The starting design was an 82-residue minibinder that laid two helices against its target, a VapC family toxin of a type II toxin-antitoxin system from the DPANN group.

Target sequence: MKQKYYLDTCIWRDYYENRSDKFRPLGEWALELLNLIIKNKDEILVSELVIKELGTEYSKGRIKDLFEINGVTILFIPTLQQQRFEAIKLSQKRKVHASDALHAVLARDNKAILVSRDNHFLELLDIVDVKKPEDLI

Starting binder sequence: DELQEMVIDILKSIIQYSEKQLENYKEQLKKMPSDSEKARETREEIERLERDIRRRKRNLAELEREYEEDRRRRRSGGGRRQ

Along the binder's first helix, L3, M6, V7, I10, L11 and I14 covered a hydrophobic patch formed by the target's I51, I63, F67 and F76. The second helix followed the target strand from T73 to F76, largely through polar contacts, and continued past P78. All structures here were predicted, and every statement about binding rests on computation rather than measurement.

The first trial, L63R, replaced a binder leucine resting on the target's F76 and P78. Predicted binding worsened sharply, and the model could no longer place the binder with confidence. A charged side chain probably suited those nonpolar rings poorly.

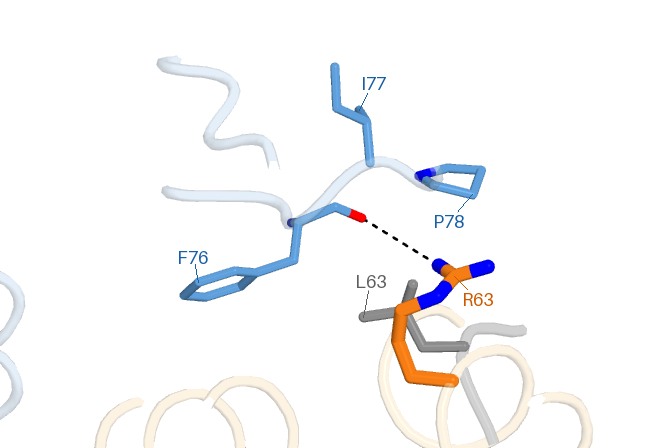
L63R near the target's F76, I77 and P78, with the old side chain gray, the new one orange and target residues blue. The close-ups each come from a single predicted structure, whose polar contacts are dashed; some don't hold up in repeat predictions, and the text doesn't count them.

Next came R48F, at a binder arginine close to the like-charged K41 of the target. This variant was predicted to associate far less readily than the working design. It had no reliable pose, so the contacts cannot explain why removing an apparent repulsion went badly.

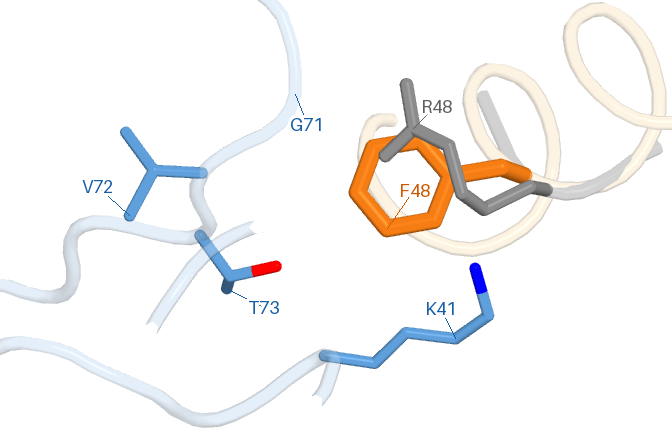
R48F laid onto the earlier pose, near the target's K41 and G71 to T73.

L3K, M6V and L63Y were tried together. L3 had touched the target's E48, I51 and K52, M6 its I51 and K60, and L63 its F76 and P78. Modeling suggested that the binder lost much of its affinity, and no convincing pose emerged. Three hydrophobic anchors had changed at once, so none can be blamed alone.

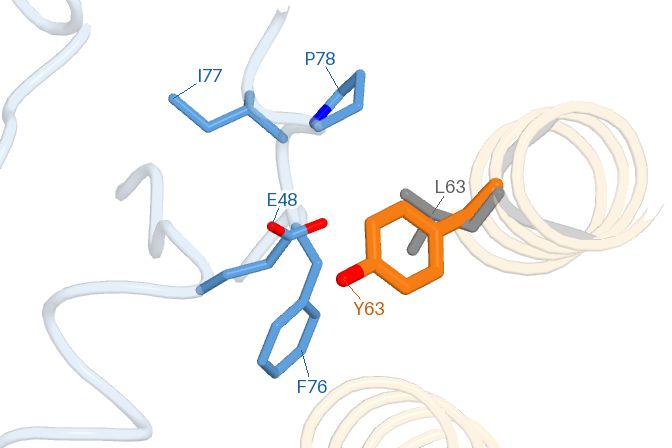
L63Y laid onto the earlier pose, near the target's E48, F76 and P78.

R56M removed an arginine that hydrogen-bonded to the backbone of the target's V72. With methionine in the sequence, predicted affinity was higher, and this became the working design. M56 only grazed the target's I74 and L75, while the binder's D9 stopped packing against K60. An uncharged side chain may be easier to accommodate beside this strand, even at the cost of a hydrogen bond.

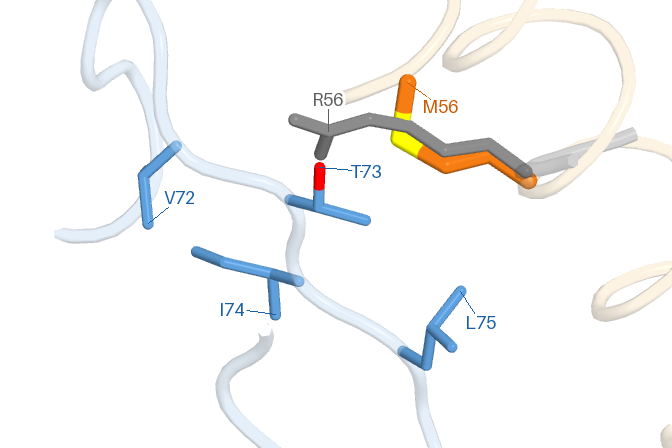
R56M beside the target's V72, T73, I74 and L75.

R55K changed the neighboring arginine, which formed a salt bridge with the target's E43, lay against L75 and sat near the like-charged K2. Following this mutation, the binder was expected to bind more strongly, and the lysine was carried forward. It kept the salt bridge and the proximity to K2 but lost the L75 contact, which offers no obvious explanation for the gain.

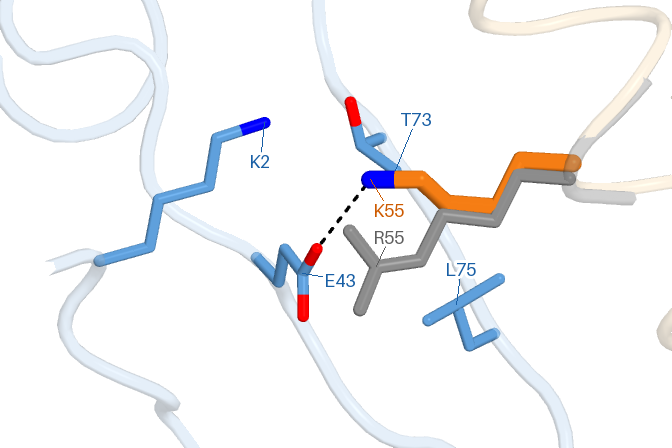
R55K among the target's K2, E43, T73 and L75.

The next trial combined M6W, L11Y and S13Q on the first helix, where M6 met the target's I51 and K60, L11 its F76, and S13 its K64. Computed binding deteriorated badly, leaving no trustworthy pose. All three replacements were larger, so crowding of a closely fitted face is plausible.

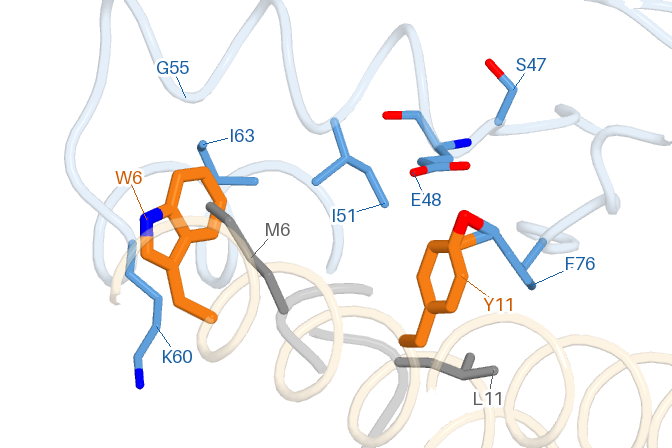
M6W and L11Y near the target's E48, I51, K60, I63 and F76.

M56R put arginine back in place of the methionine that brushed the target's I74. The variant was predicted to associate less readily, and methionine stayed. The bond to the V72 backbone returned, as did D9's packing on K60, but the binder's Y17 lost the target's I69 and its Y25 lost a hydrogen bond to N70. Arginine here apparently came at the expense of contacts with that loop.

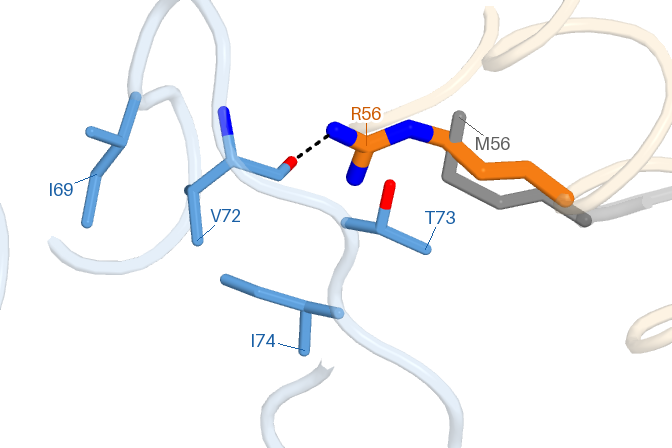
M56R near the target's I69, V72, T73 and I74.

L11A, K55R and M56R then altered the leucine on the target's F76, the lysine paired with E43 and the methionine near I74. Modeling suggested a large loss of affinity. The binder adopted a different pose, in which A11 and R55 had no steady partners and R56 paired with the target's E48. Undoing two favorable mutations while trimming a hydrophobic contact probably left too little to hold the original arrangement.

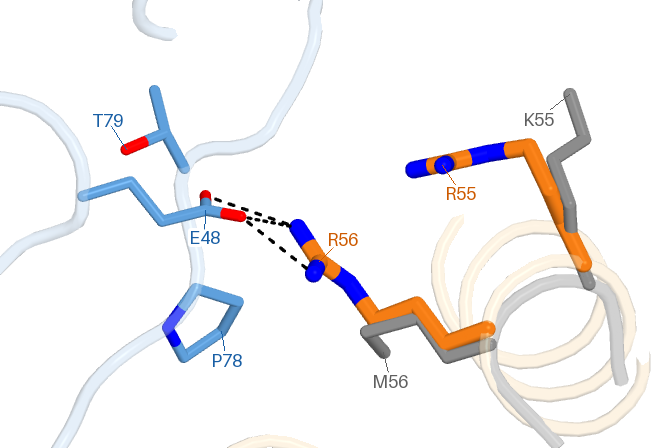
M56R and K55R near the target's E48, P78 and T79, with the old binder laid onto the new pose.

M56I, N59I and L63Y all fell on the second helix. M56 had skimmed the target's I74, N59 had lain against L75 and F76 while hydrogen-bonding to the F76 backbone, and L63 had covered F76 and P78. With these in place, predicted affinity was much lower. I56 made only glancing contact, and I59 still touched F76 but could not supply the hydrogen bond. Y63 bonded to the target's E48, which the binder's Y67 gave up, and Y25 lost N70. The exposed strand backbone probably needs a polar partner, though this trial did not isolate that effect.

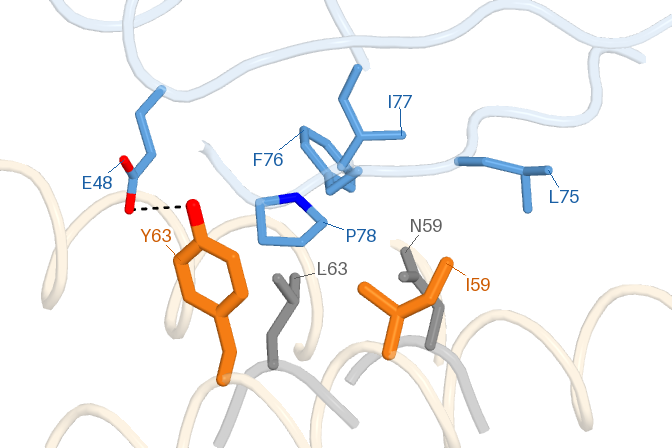
L63Y and N59I near the target's E48, L75, F76 and P78.

L63R was then tried on the updated working design, again replacing the leucine on the target's F76 and P78. The binder was expected to bind more weakly. This time it held a pose, with R63 touching both rings and hydrogen-bonding to the F76 backbone, but the binder's Y67 lost its hold on E48. Since tyrosine at 63 had accompanied the same loss, longer polar side chains here may disturb Y67.

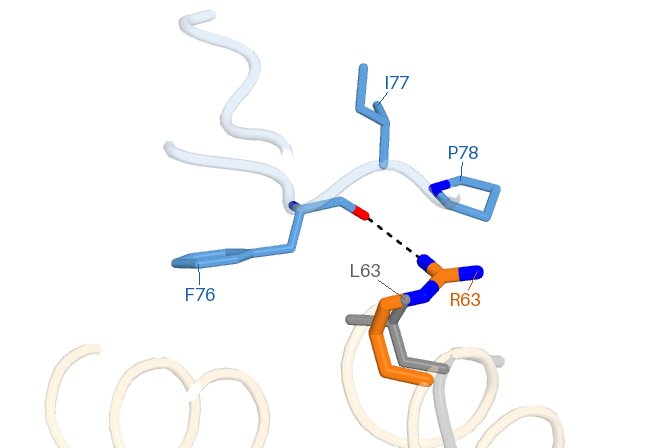
L63R against the target's F76, I77 and P78.

R48Q, E66F and R81I came as a set. R48 lay against the target's K41, while E66 at this stage and R81, in the binder's tail, had no steady contacts. Predicted binding improved, and all three entered the working design. Q48 still met K41, now without a positive charge, F66 settled onto the target's P78 and L80, and I81 stayed out of contact. New hydrophobic burial and reduced repulsion are both plausible reasons, but their shares cannot be separated.

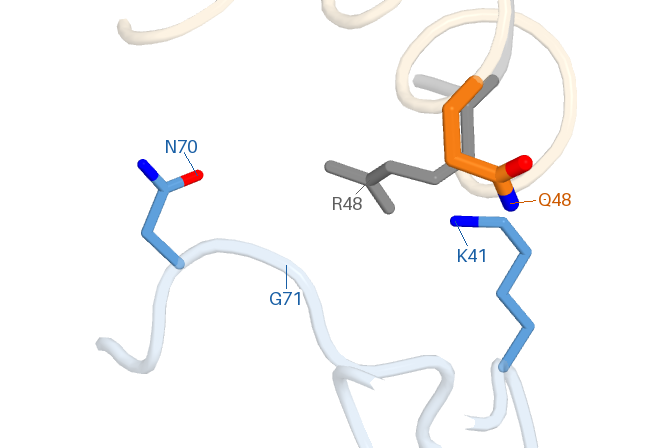
R48Q near the target's K41, N70 and G71.

L3V, K55Q and F66W changed the leucine on the target's E48, I51 and K52, the lysine paired with E43, and the new phenylalanine on P78 and L80. This variant was predicted to associate less readily than the working design. V3 no longer reached I51, and Q55 traded the salt bridge for a hydrogen bond to E43 and contact with L75. Although W66 added the target's T79, the binder's M6, Y17 and Y25 lost K60, I69 and N70, respectively. The additions apparently did not cover the losses.

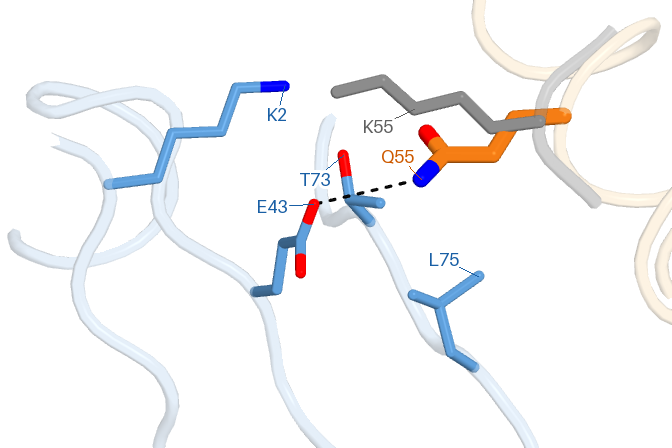
K55Q among the target's K2, E43, T73 and L75.

R58A shortened a binder arginine with no steady target contact. Modeling suggested that affinity was essentially retained, and the working design stayed as it was. The alanine made no lasting contact either, as expected for a position outside the interface.

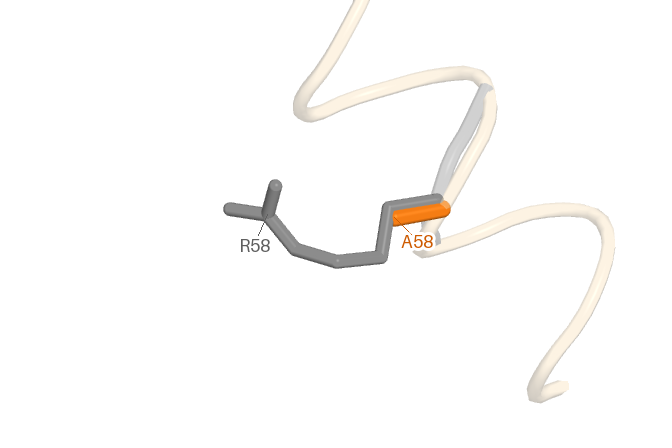
R58A, with no target residue close enough to be drawn.

L3Y, D9Q and I10W returned to the first helix. L3 touched the target's E48, I51 and K52, D9 formed salt bridges with K60 and K64, and I10 sat among I51, I63, F67 and F76. Once all three were introduced, computed affinity was far lower. Y3 lost E48, and Q9 had no steady partner. W10 reached additionally to K60 and K64, but the binder's M6 and V7 both came off I51, and V7 off E48. The bulkier rings may have propped the helix away just as its salt bridges disappeared.

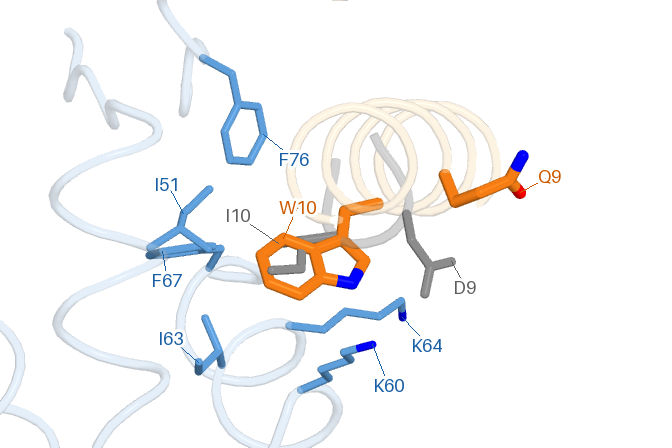
I10W and D9Q near the target's I51, K60, I63, K64, F67 and F76.

Y17E replaced a tyrosine lying on the target's E68 and I69. The binder was expected to bind more weakly afterward. E17 put its negative charge beside E68 and no longer touched I69, while Y25 lost N70. Repulsion and lost packing probably outweighed the contacts regained by the binder's D9 with K60 and S13 with E68.

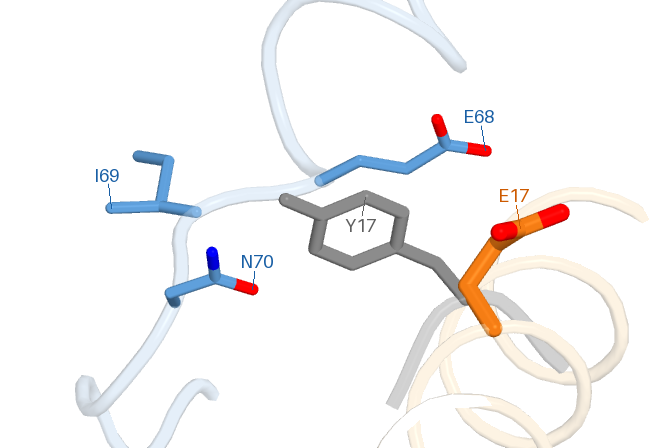
Y17E beside the target's E68, I69 and N70.

Q21M changed a glutamine that only just reached the target's N70. Predicted binding held about level, and the mutation was not kept. Methionine made fuller contact with N70, but a polar loop residue presumably offers little reward for hydrophobic packing.

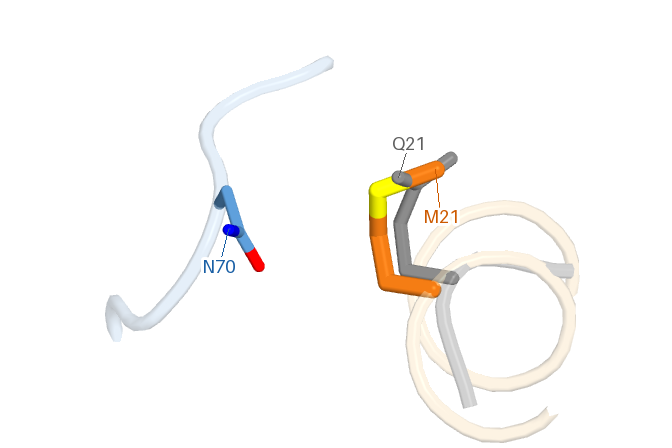
Q21M next to the target's N70.

L3F, K55Q and M56W replaced the leucine on the target's E48, I51 and K52, the lysine bridging to E43, and the methionine grazing I74 and L75. The variant was predicted to associate much less readily. F3 kept only K52, Q55 lost E43 and merely brushed T73 and L75, and W56 hardly met I74. The binder's Y17, Y25 and Q48 also lost I69, N70 and K41, suggesting a broad loosening that cannot be pinned on one mutation.

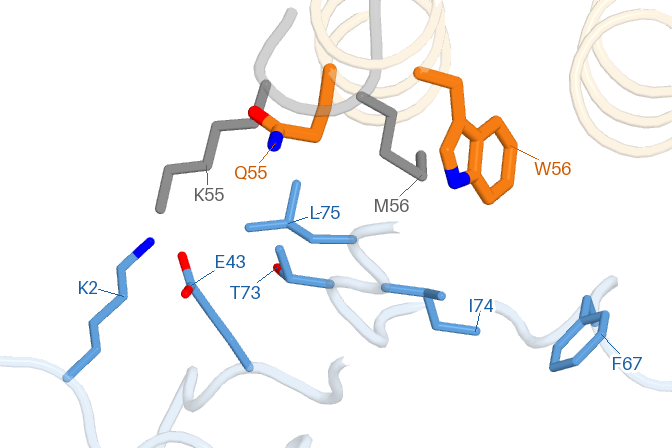
K55Q and M56W near the target's K2, E43, T73, I74 and L75.

The best design overall therefore carried R48Q, R55K, R56M, E66F and R81I. Its interface was modeled with confidence, and it was predicted to bind far better than the starting design.

Final binder sequence: DELQEMVIDILKSIIQYSEKQLENYKEQLKKMPSDSEKARETREEIEQLERDIRKMKRNLAELERFYEEDRRRRRSGGGRIQ

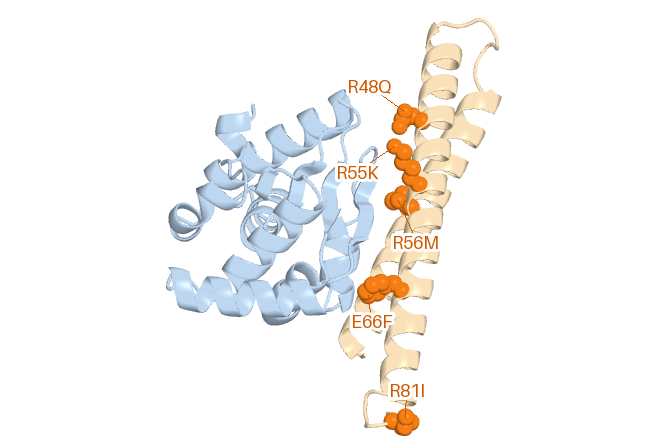
The final complex, with the target pale blue, the binder pale orange and side chains that differ from the start as orange spheres.

For this target, the predictions favor medium-sized hydrophobic side chains at binder positions 3, 6, 7, 10, 11 and 14, covering the target's I51, I63, F67 and F76. Around that core, they favor an acid at 9 for K60 and K64, and tyrosines at 17 and 25 for the loop from E68 to N70. On the second helix, the preferred design paired D52 with the target's T73, K55 with E43, N59 with the F76 backbone and Y67 with E48. Methionine was favored over arginine at 56, and leucine over arginine at 63. Glutamine at 48 and phenylalanine at 66, over P78 and L80, were supported only as part of a set.

The predictions argue against an acid facing the target's E68 and against phenylalanine at binder position 48. Combinations that put large aromatics into the core, or gave up the salt bridges or the bond to the F76 backbone, also fared poorly, while the changes tried at 21 and 58 made little difference.